Researcher: The target is a PAS domain-containing protein from Rhodospirillales.

Target sequence: MDASYSRELEARAEHPTIKRMIALWESKRAGRAAPLRADFDPAEMVFALGDLSLFDIKDNPRRYWCRLDGTRQVELFGVDCTGKHLDEAFSPDYYAIAHKSFTEVADSGLPGLYQRQIPYAGRLIRYEVALLPLSRDGTRIDMLLVVLTPHWD

Starting minibinder: LRKLLMFYGYSEETAQEIRNKFIEFIQQGKIDDAKKLMKSAFPEITDASVAKLVAALAEALLKGSSDFD

Predicted starting complex, target first:
Amino acid sequence: MDASYSRELEARAEHPTIKRMIALWESKRAGRAAPLRADFDPAEMVFALGDLSLFDIKDNPRRYWCRLDGTRQVELFGVDCTGKHLDEAFSPDYYAIAHKSFTEVADSGLPGLYQRQIPYAGRLIRYEVALLPLSRDGTRIDMLLVVLTPHWD
Amino acid sequence: LRKLLMFYGYSEETAQEIRNKFIEFIQQGKIDDAKKLMKSAFPEITDASVAKLVAALAEALLKGSSDFD
Repeated sequence: MDASYSRELEARAEHPTIKRMIALWESKRAGRAAPLRADFDPAEMVFALGDLSLFDIKDNPRRYWCRLDGTRQVELFGVDCTGKHLDEAFSPDYYAIAHKSFTEVADSGLPGLYQRQIPYAGRLIRYEVALLPLSRDGTRIDMLLVVLTPHWD
Repeated sequence: LRKLLMFYGYSEETAQEIRNKFIEFIQQGKIDDAKKLMKSAFPEITDASVAKLVAALAEALLKGSSDFD
């Protein structure tokens, strides 16, 4: 992947936290298909405390297992999916939206950026989200880093 | 802190134990002990990174921010 791809996503992102996380992700990628989870220094991640979720990519069948769900995501959706699959934790309508974008990133290996406004749990929620591929050990893309910021009206 | 530890592969139970000890050290003003705890939890990061991490976490904790976790 050419670094211009992620630079274009960073420029298009609206929220400063998402812009900064895309830039950090690109710097850690260092020309590879994806950075390792271990490449990220905990001190470098503190600006996004509460905005991050991490999913394992599972295959046969394709599923996404939530290793941790960020505080912001829990506040927005009213569900902590930590320890659950995406299809187990959320309503079918949201699952369909999330599964599609998670799968686009997992299959392409390219980061994704989305601004969404969807009905959920009786209200309209608005958020911006970046999906950033990661590798556990450098052999394949097997994790997705999610950075999500709500847009409160 | 708890979710950050889980990001790096700690179980929820272990992350909670480390979190509770960190809170105890900060509440007692034992900053060097908090740094030793974070270095033990993240042995491959530099002392400068440990100091930055402890400062950011202590600030979030003392503000009562949900972002601490």

Modeller: Every structure and every effect on binding here is a computed prediction, not a measurement.

Researcher: Round 1 is R19S, where binder Arg19 in helix 2 has no stable target contact. Could you help me understand its effect on recognition?

Modeller: Predicted recognition improves, and this becomes the current lead. Ser19 makes no stable contact either, so the contacts don't explain the gain.

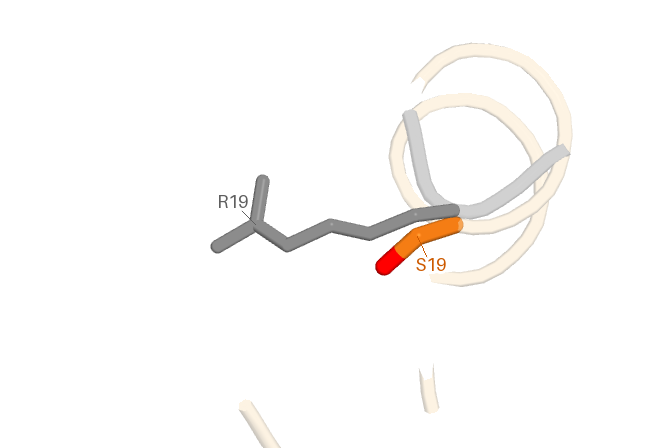
R19S, old side chain gray and new orange; target residues, blue in other close-ups, are too distant to draw. These views use one predicted model apiece and draw its polar contacts as dashes; the text follows the consensus of the predictions, so the two can differ.

Researcher: Round 2 pairs F42L with I45L. Both binder loop residues rest on target Pro42. Would this variant outcompete the current lead?

Modeller: No, it is predicted to lose heavily. Its placement on the target is uncertain, and neither edit can be singled out.

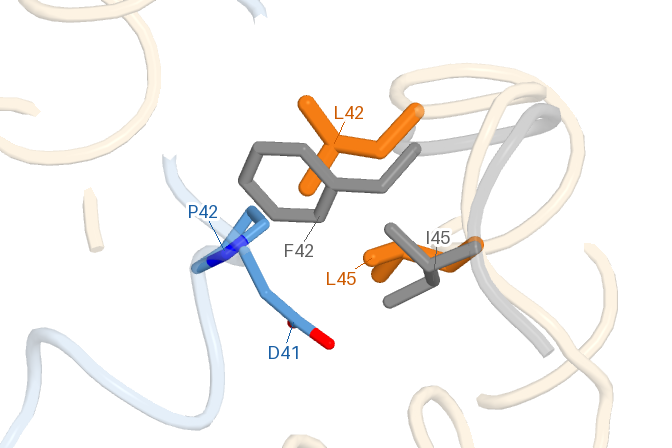
F42L and I45L beside target Asp41 and Pro42.

Researcher: Round 3 is F42L alone, at that same Pro42 contact. Does it improve predicted binding?

Modeller: No, it is expected to bind far worse. Leu42 still meets target Pro42, and binder Phe7 gains target Leu134, but binder Lys3, Leu53 and Asp67 lose packing against target Leu68, Ala43 and Leu49, respectively. The phenylalanine ring may help seat the whole binder.

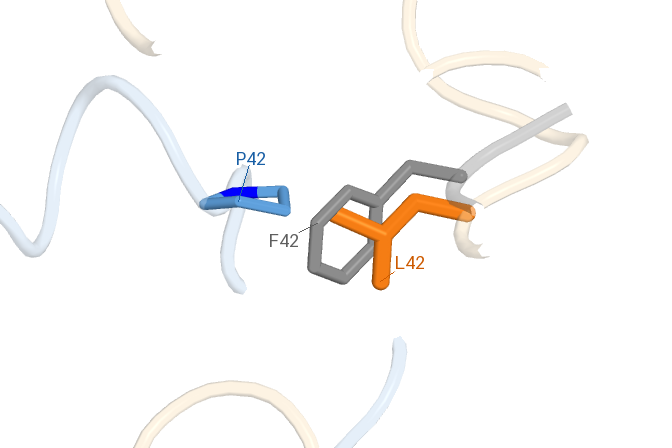
F42L beside target Pro42.

Researcher: Round 4 combines F7P and L57K. Binder Phe7 in helix 1 lies against target Arg37, Met45, Leu54 and Leu68, its backbone hydrogen-bonding to Arg37. Binder Leu57 in helix 4 grazes target Leu49. Does binding go down?

Modeller: Yes, predicted binding drops sharply, and no reliable arrangement emerges. Proline removes the ring and may distort the helix, though the new lysine could also contribute.

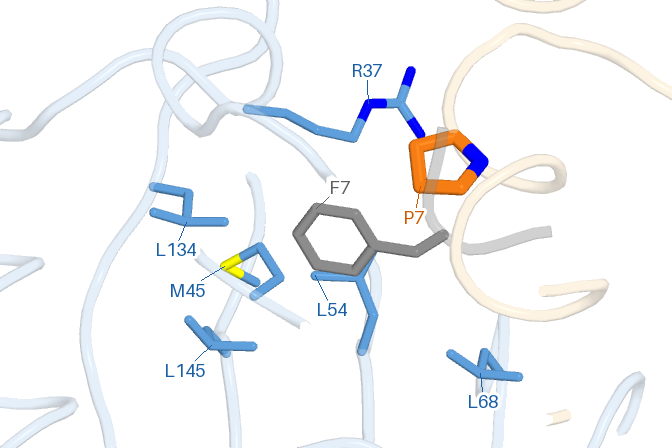
F7P laid onto the earlier pose, with target Arg37, Met45, Leu54 and Leu68.

Researcher: Round 5 puts F7V in that largely hydrophobic patch and adds D69H, where the binder's terminal Asp69 brushes target Thr71. Is this a weaker binder?

Modeller: Yes, far weaker in the prediction, with no dependable placement. Valine may be too short to fill the patch, but its effect isn't isolated.

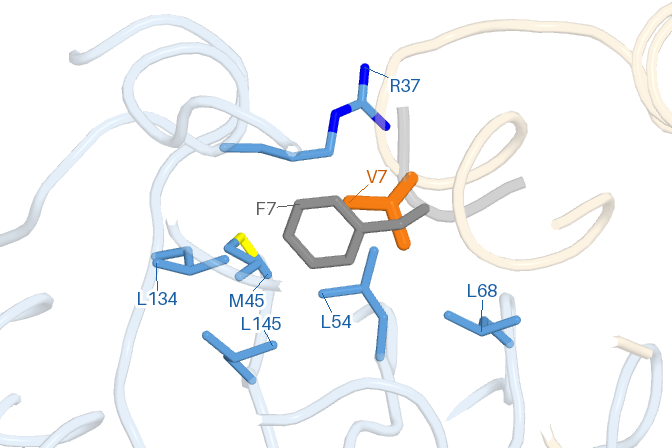
F7V among target Arg37, Met45, Leu54 and Leu68.

Researcher: Round 6 is L53M with D67M. Binder Leu53 in helix 4 covers target Pro42 and Ala43; binder loop residue Asp67 touches target Leu49 and salt-bridges Arg72. What happens to recognition?

Modeller: Predicted recognition suffers badly, and the bound geometry is unclear. Methionine cannot form that salt bridge, and may also fit position 53 less snugly than branched leucine.

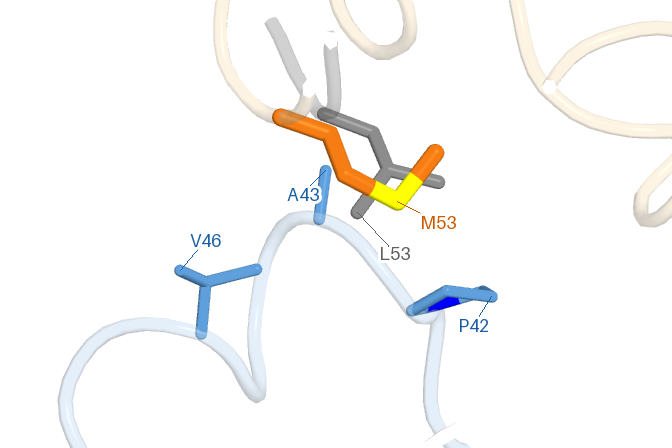
L53M beside target Pro42, Ala43 and Val46.

Researcher: Round 7 brings S49Q and L53E to helix 4, where binder Ser49 hydrogen-bonds to target Asp41, beside Leu53's contacts. Would it outcompete the current lead?

Modeller: No, it is expected to fall far behind, without a trustworthy pose. Glutamine may be too long for serine's bond, while glutamate brings negative charge to a nonpolar contact near target Asp41 and Glu44.

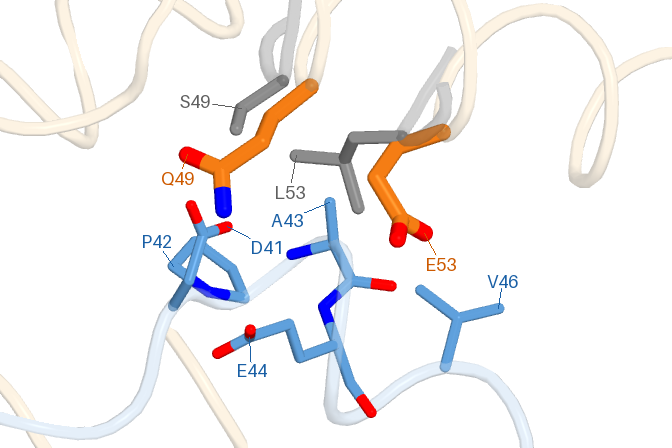
S49Q and L53E laid onto the earlier pose, with target Asp41, Pro42, Ala43 and Glu44.

Researcher: Round 8 is Q28G. Binder Gln28 in helix 2 has no lasting target contact. Does binding improve?

Modeller: No, predicted binding stays about the same. Glycine also makes no lasting contact, suggesting this side chain matters little. The current lead still carries only R19S.

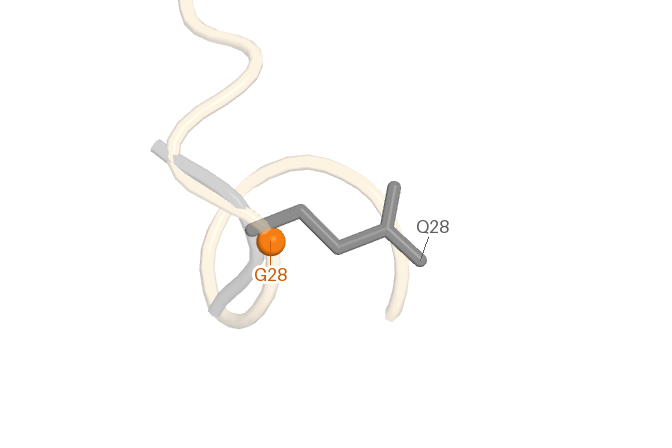
Q28G, with no target residue near enough to draw.

Researcher: Round 9 is L4A with F42Y. Binder Leu4 in helix 1 touches target Pro42 and Leu49, and binder Phe42 shares Pro42. If I introduce both, does binding go down?

Modeller: Yes, computed binding falls steeply, leaving the new contacts uncertain. Alanine offers less hydrophobic surface, and tyrosine's hydroxyl may be hard to accommodate; either could be responsible.

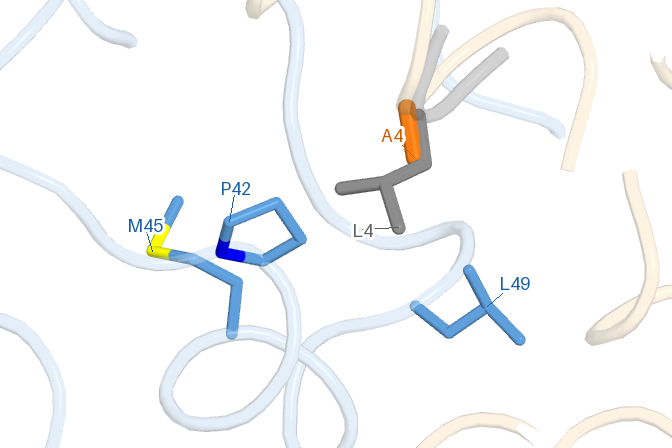
L4A beside target Pro42, Met45 and Leu49.

Researcher: Round 10 pairs F7Y, in the patch around target Met45, with A56M, where binder Ala56 in helix 4 meets target Val46. Do they weaken the binder?

Modeller: Yes, it is modelled as much weaker, with no clear way of docking. Both edits add bulk, possibly where there is little room.

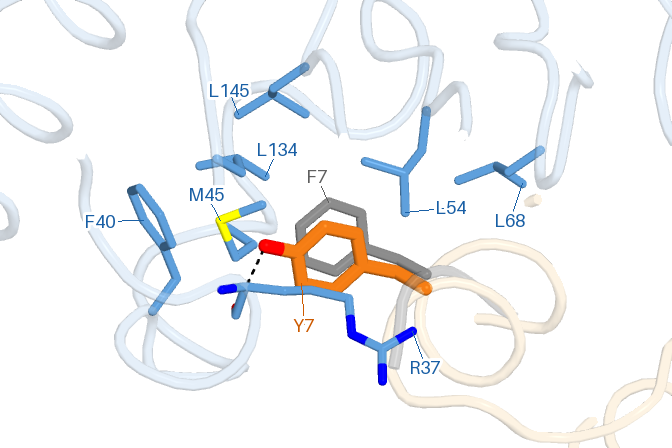
F7Y among target Arg37, Phe40, Met45, Leu54 and Leu68.

Researcher: Round 11 has N20D in helix 2 and A60L in helix 4. Neither original binder residue consistently touches the target. How is recognition affected?

Modeller: Predicted recognition improves, and both edits join R19S in the current lead. Asp20 has no consistent contact, while Leu60 just reaches target Val46 and Leu49. It may extend the hydrophobic interface, but Asp20 could contribute too.

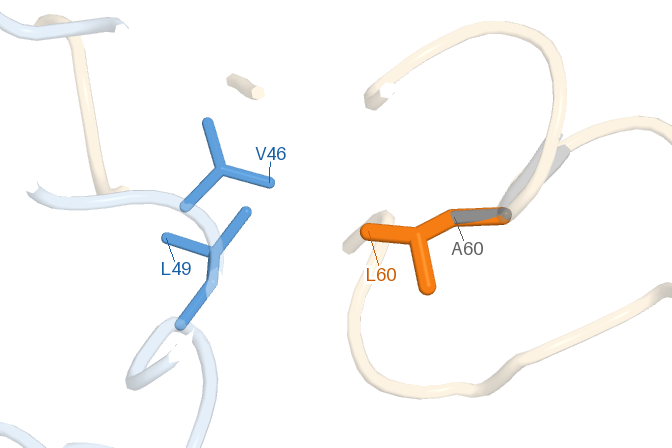
A60L beside target Val46 and Leu49.

Researcher: Round 12 is K3I with M6Q in helix 1. Binder Lys3 lies on target Leu68 and hydrogen-bonds to target Thr71 and the target's Asp69 backbone. Binder Met6 skims target Arg67, Leu68 and Thr82. Would this outcompete the current lead?

Modeller: No, it is predicted to lose by a wide margin. Ile3 contacts target Gly70 and Gln6 contacts target Leu68, but lysine's hydrogen bonds are gone, plausibly an important cost.

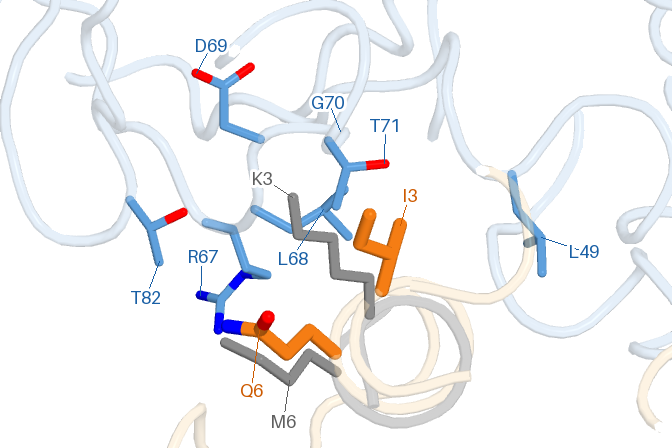
K3I and M6Q with target Leu68, Asp69, Gly70 and Thr71.

Researcher: Round 13 combines K3S and F7V, replacing that hydrogen-bonding lysine and the ring against target Met45. Does it bind better?

Modeller: No, predicted binding is far worse. Ser3 keeps target Leu68 without the hydrogen bonds, and Val7 keeps only its backbone bond to target Arg37. Binder Leu4 and Met6 gain packing on target Met45 and Leu68, respectively, while binder Tyr8 loses its packing against target Phe40. Both replacements seem too short.

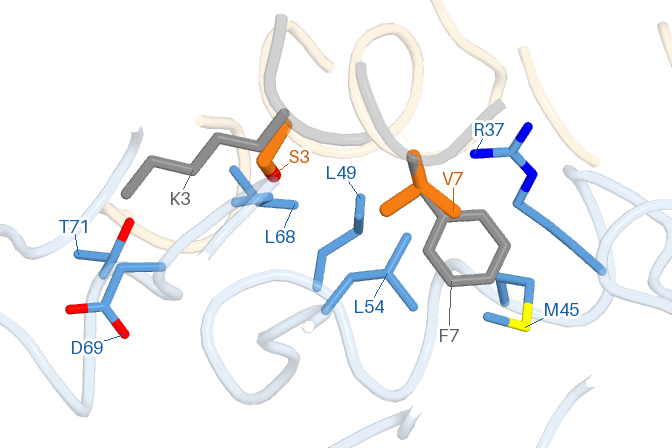
K3S and F7V with target Arg37, Met45, Leu68 and Thr71.

Researcher: Round 14 is L4I with I45H. Binder Leu4 and Ile45 share target Pro42, and Leu4 also meets target Leu49. Does binding drop?

Modeller: Yes, greatly, according to the prediction. Those contacts persist, and binder Met6 and Phe7 add packing against target Leu68 and Phe40, respectively. The contacts don't account for this loss.

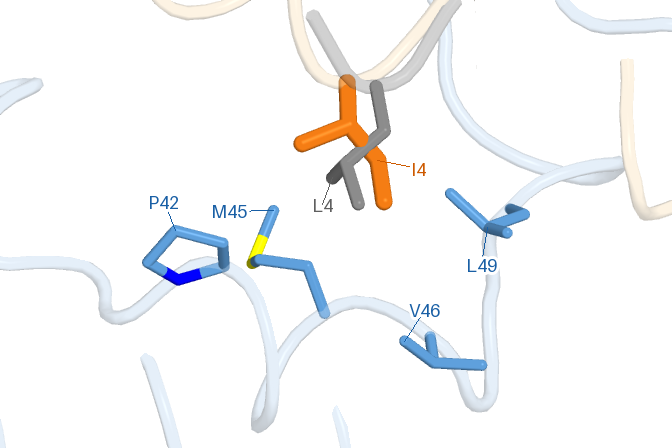
L4I beside target Pro42, Met45, Val46 and Leu49.

Researcher: Round 15 pairs M6H with F42A. Binder Met6 lightly touches the area around target Leu68, and binder Phe42 rests on target Pro42. Is the result weaker?

Modeller: Yes, it is expected to be much weaker, and its position is unresolved. Losing the phenylalanine is a plausible cause given F42L, though histidine may add to the damage.

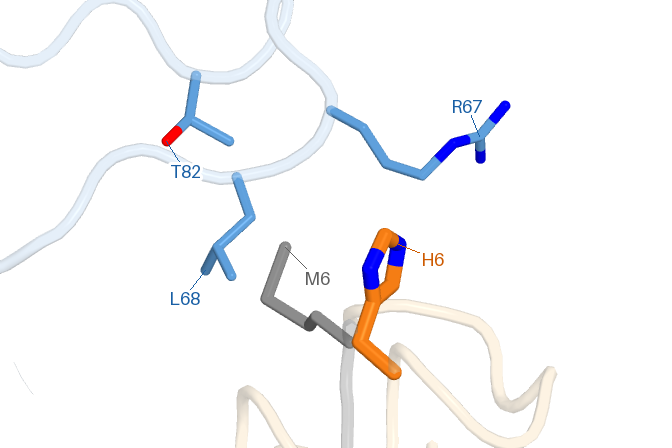
M6H laid onto the earlier pose, with target Arg67, Leu68 and Thr82.

Researcher: Round 16 is F42Q with L53I, changing two binder residues that sit against target Pro42. What does that do to recognition?

Modeller: Modelled recognition suffers severely, with no convincing bound arrangement. Polar glutamine and differently branched isoleucine may each spoil the fit around the proline.

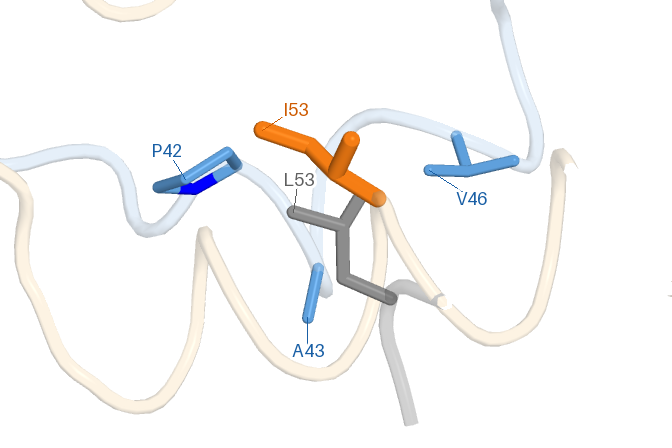
L53I laid onto the earlier pose, with target Pro42, Ala43 and Val46.

Researcher: Round 17 combines K3R and D69S. Binder Lys3 engages target Leu68, Asp69 and Thr71, while the binder's own Asp69 grazes Thr71. Would this outcompete the current lead?

Modeller: Yes, the prediction suggests it would, and both edits are carried forward. Arg3 keeps lysine's contacts and adds a salt bridge to target Asp80; Ser69 has no persistent contact. Arginine's broader charged group can engage several partners, which may explain the gain, although the edits aren't separated.

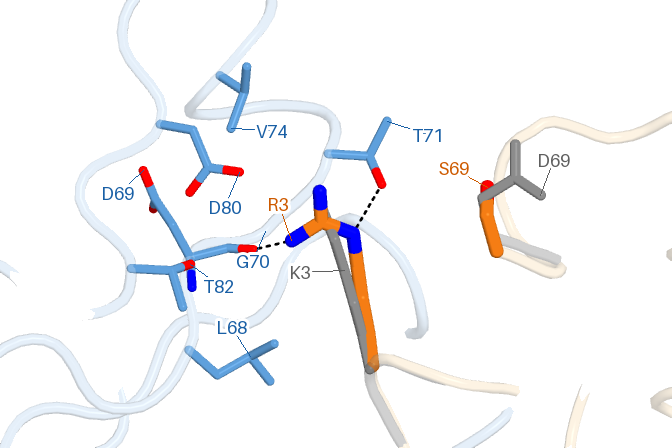
K3R and D69S with target Leu68, Asp69, Thr71 and Asp80.

Researcher: Round 18 is G9A with K52F. Binder loop residue Gly9 brushes target Arg37, and binder Lys52 in helix 4 just reaches target Ala43. Does binding improve?

Modeller: No, predicted binding is worse, so the current lead stands. Phe52 settles against target Ala43 and Ala9 still brushes Arg37, but binder Phe7 loses its backbone bond to Arg37 and binder Ile45 leaves target Pro42. A stiffer loop or the added ring may shift the binder.

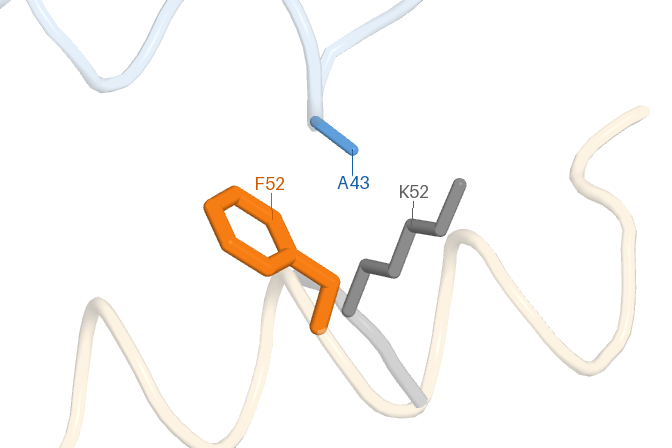
K52F beside target Ala43.

Researcher: Which design comes out best overall?

Modeller: The one carrying K3R, R19S, N20D, A60L and D69S. It is predicted to bind far better than the start, with a confidently modelled interface.

Final sequence: LRRLLMFYGYSEETAQEISDKFIEFIQQGKIDDAKKLMKSAFPEITDASVAKLVAALAELLLKGSSDFS

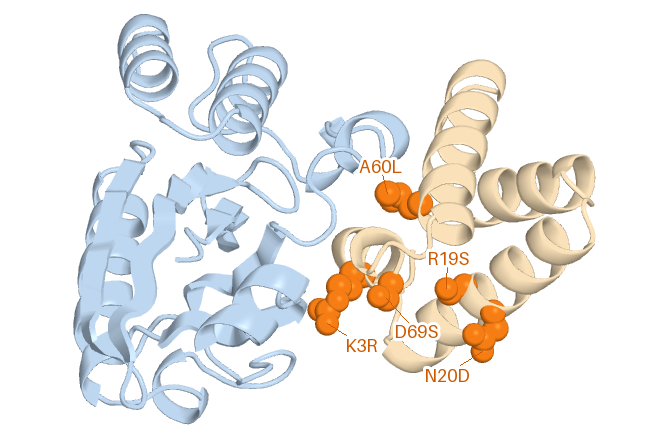
The final complex, target pale blue and binder pale orange, with side chains that differ from the start as orange spheres.

Researcher: What does this target want from a binder?

Modeller: The predictions favor phenylalanine at binder position 7, against target Arg37, Met45 and Leu54, and a long, positive side chain at position 3, where arginine reaches target Asp69, Thr71 and Asp80. They also favor a close hydrophobic fit around target Pro42, supplied by binder Leu4, Tyr8, Phe42, Ile45 and Leu53. Small Ala56 meets target Val46, with room for leucine at binder position 60, and binder Met6 rests on target Leu68. Polar links join binder Tyr8 to target Phe40's backbone, binder Ser49 to target Asp41, and binder Asp67 to target Arg72.

They argue against replacing Phe7, shortening residue 3, or putting polar or reshaped side chains around target Pro42. Most of that evidence comes from paired edits. The clearest single warning is F42L: even a hydrophobic swap that keeps its own contact can greatly weaken predicted binding.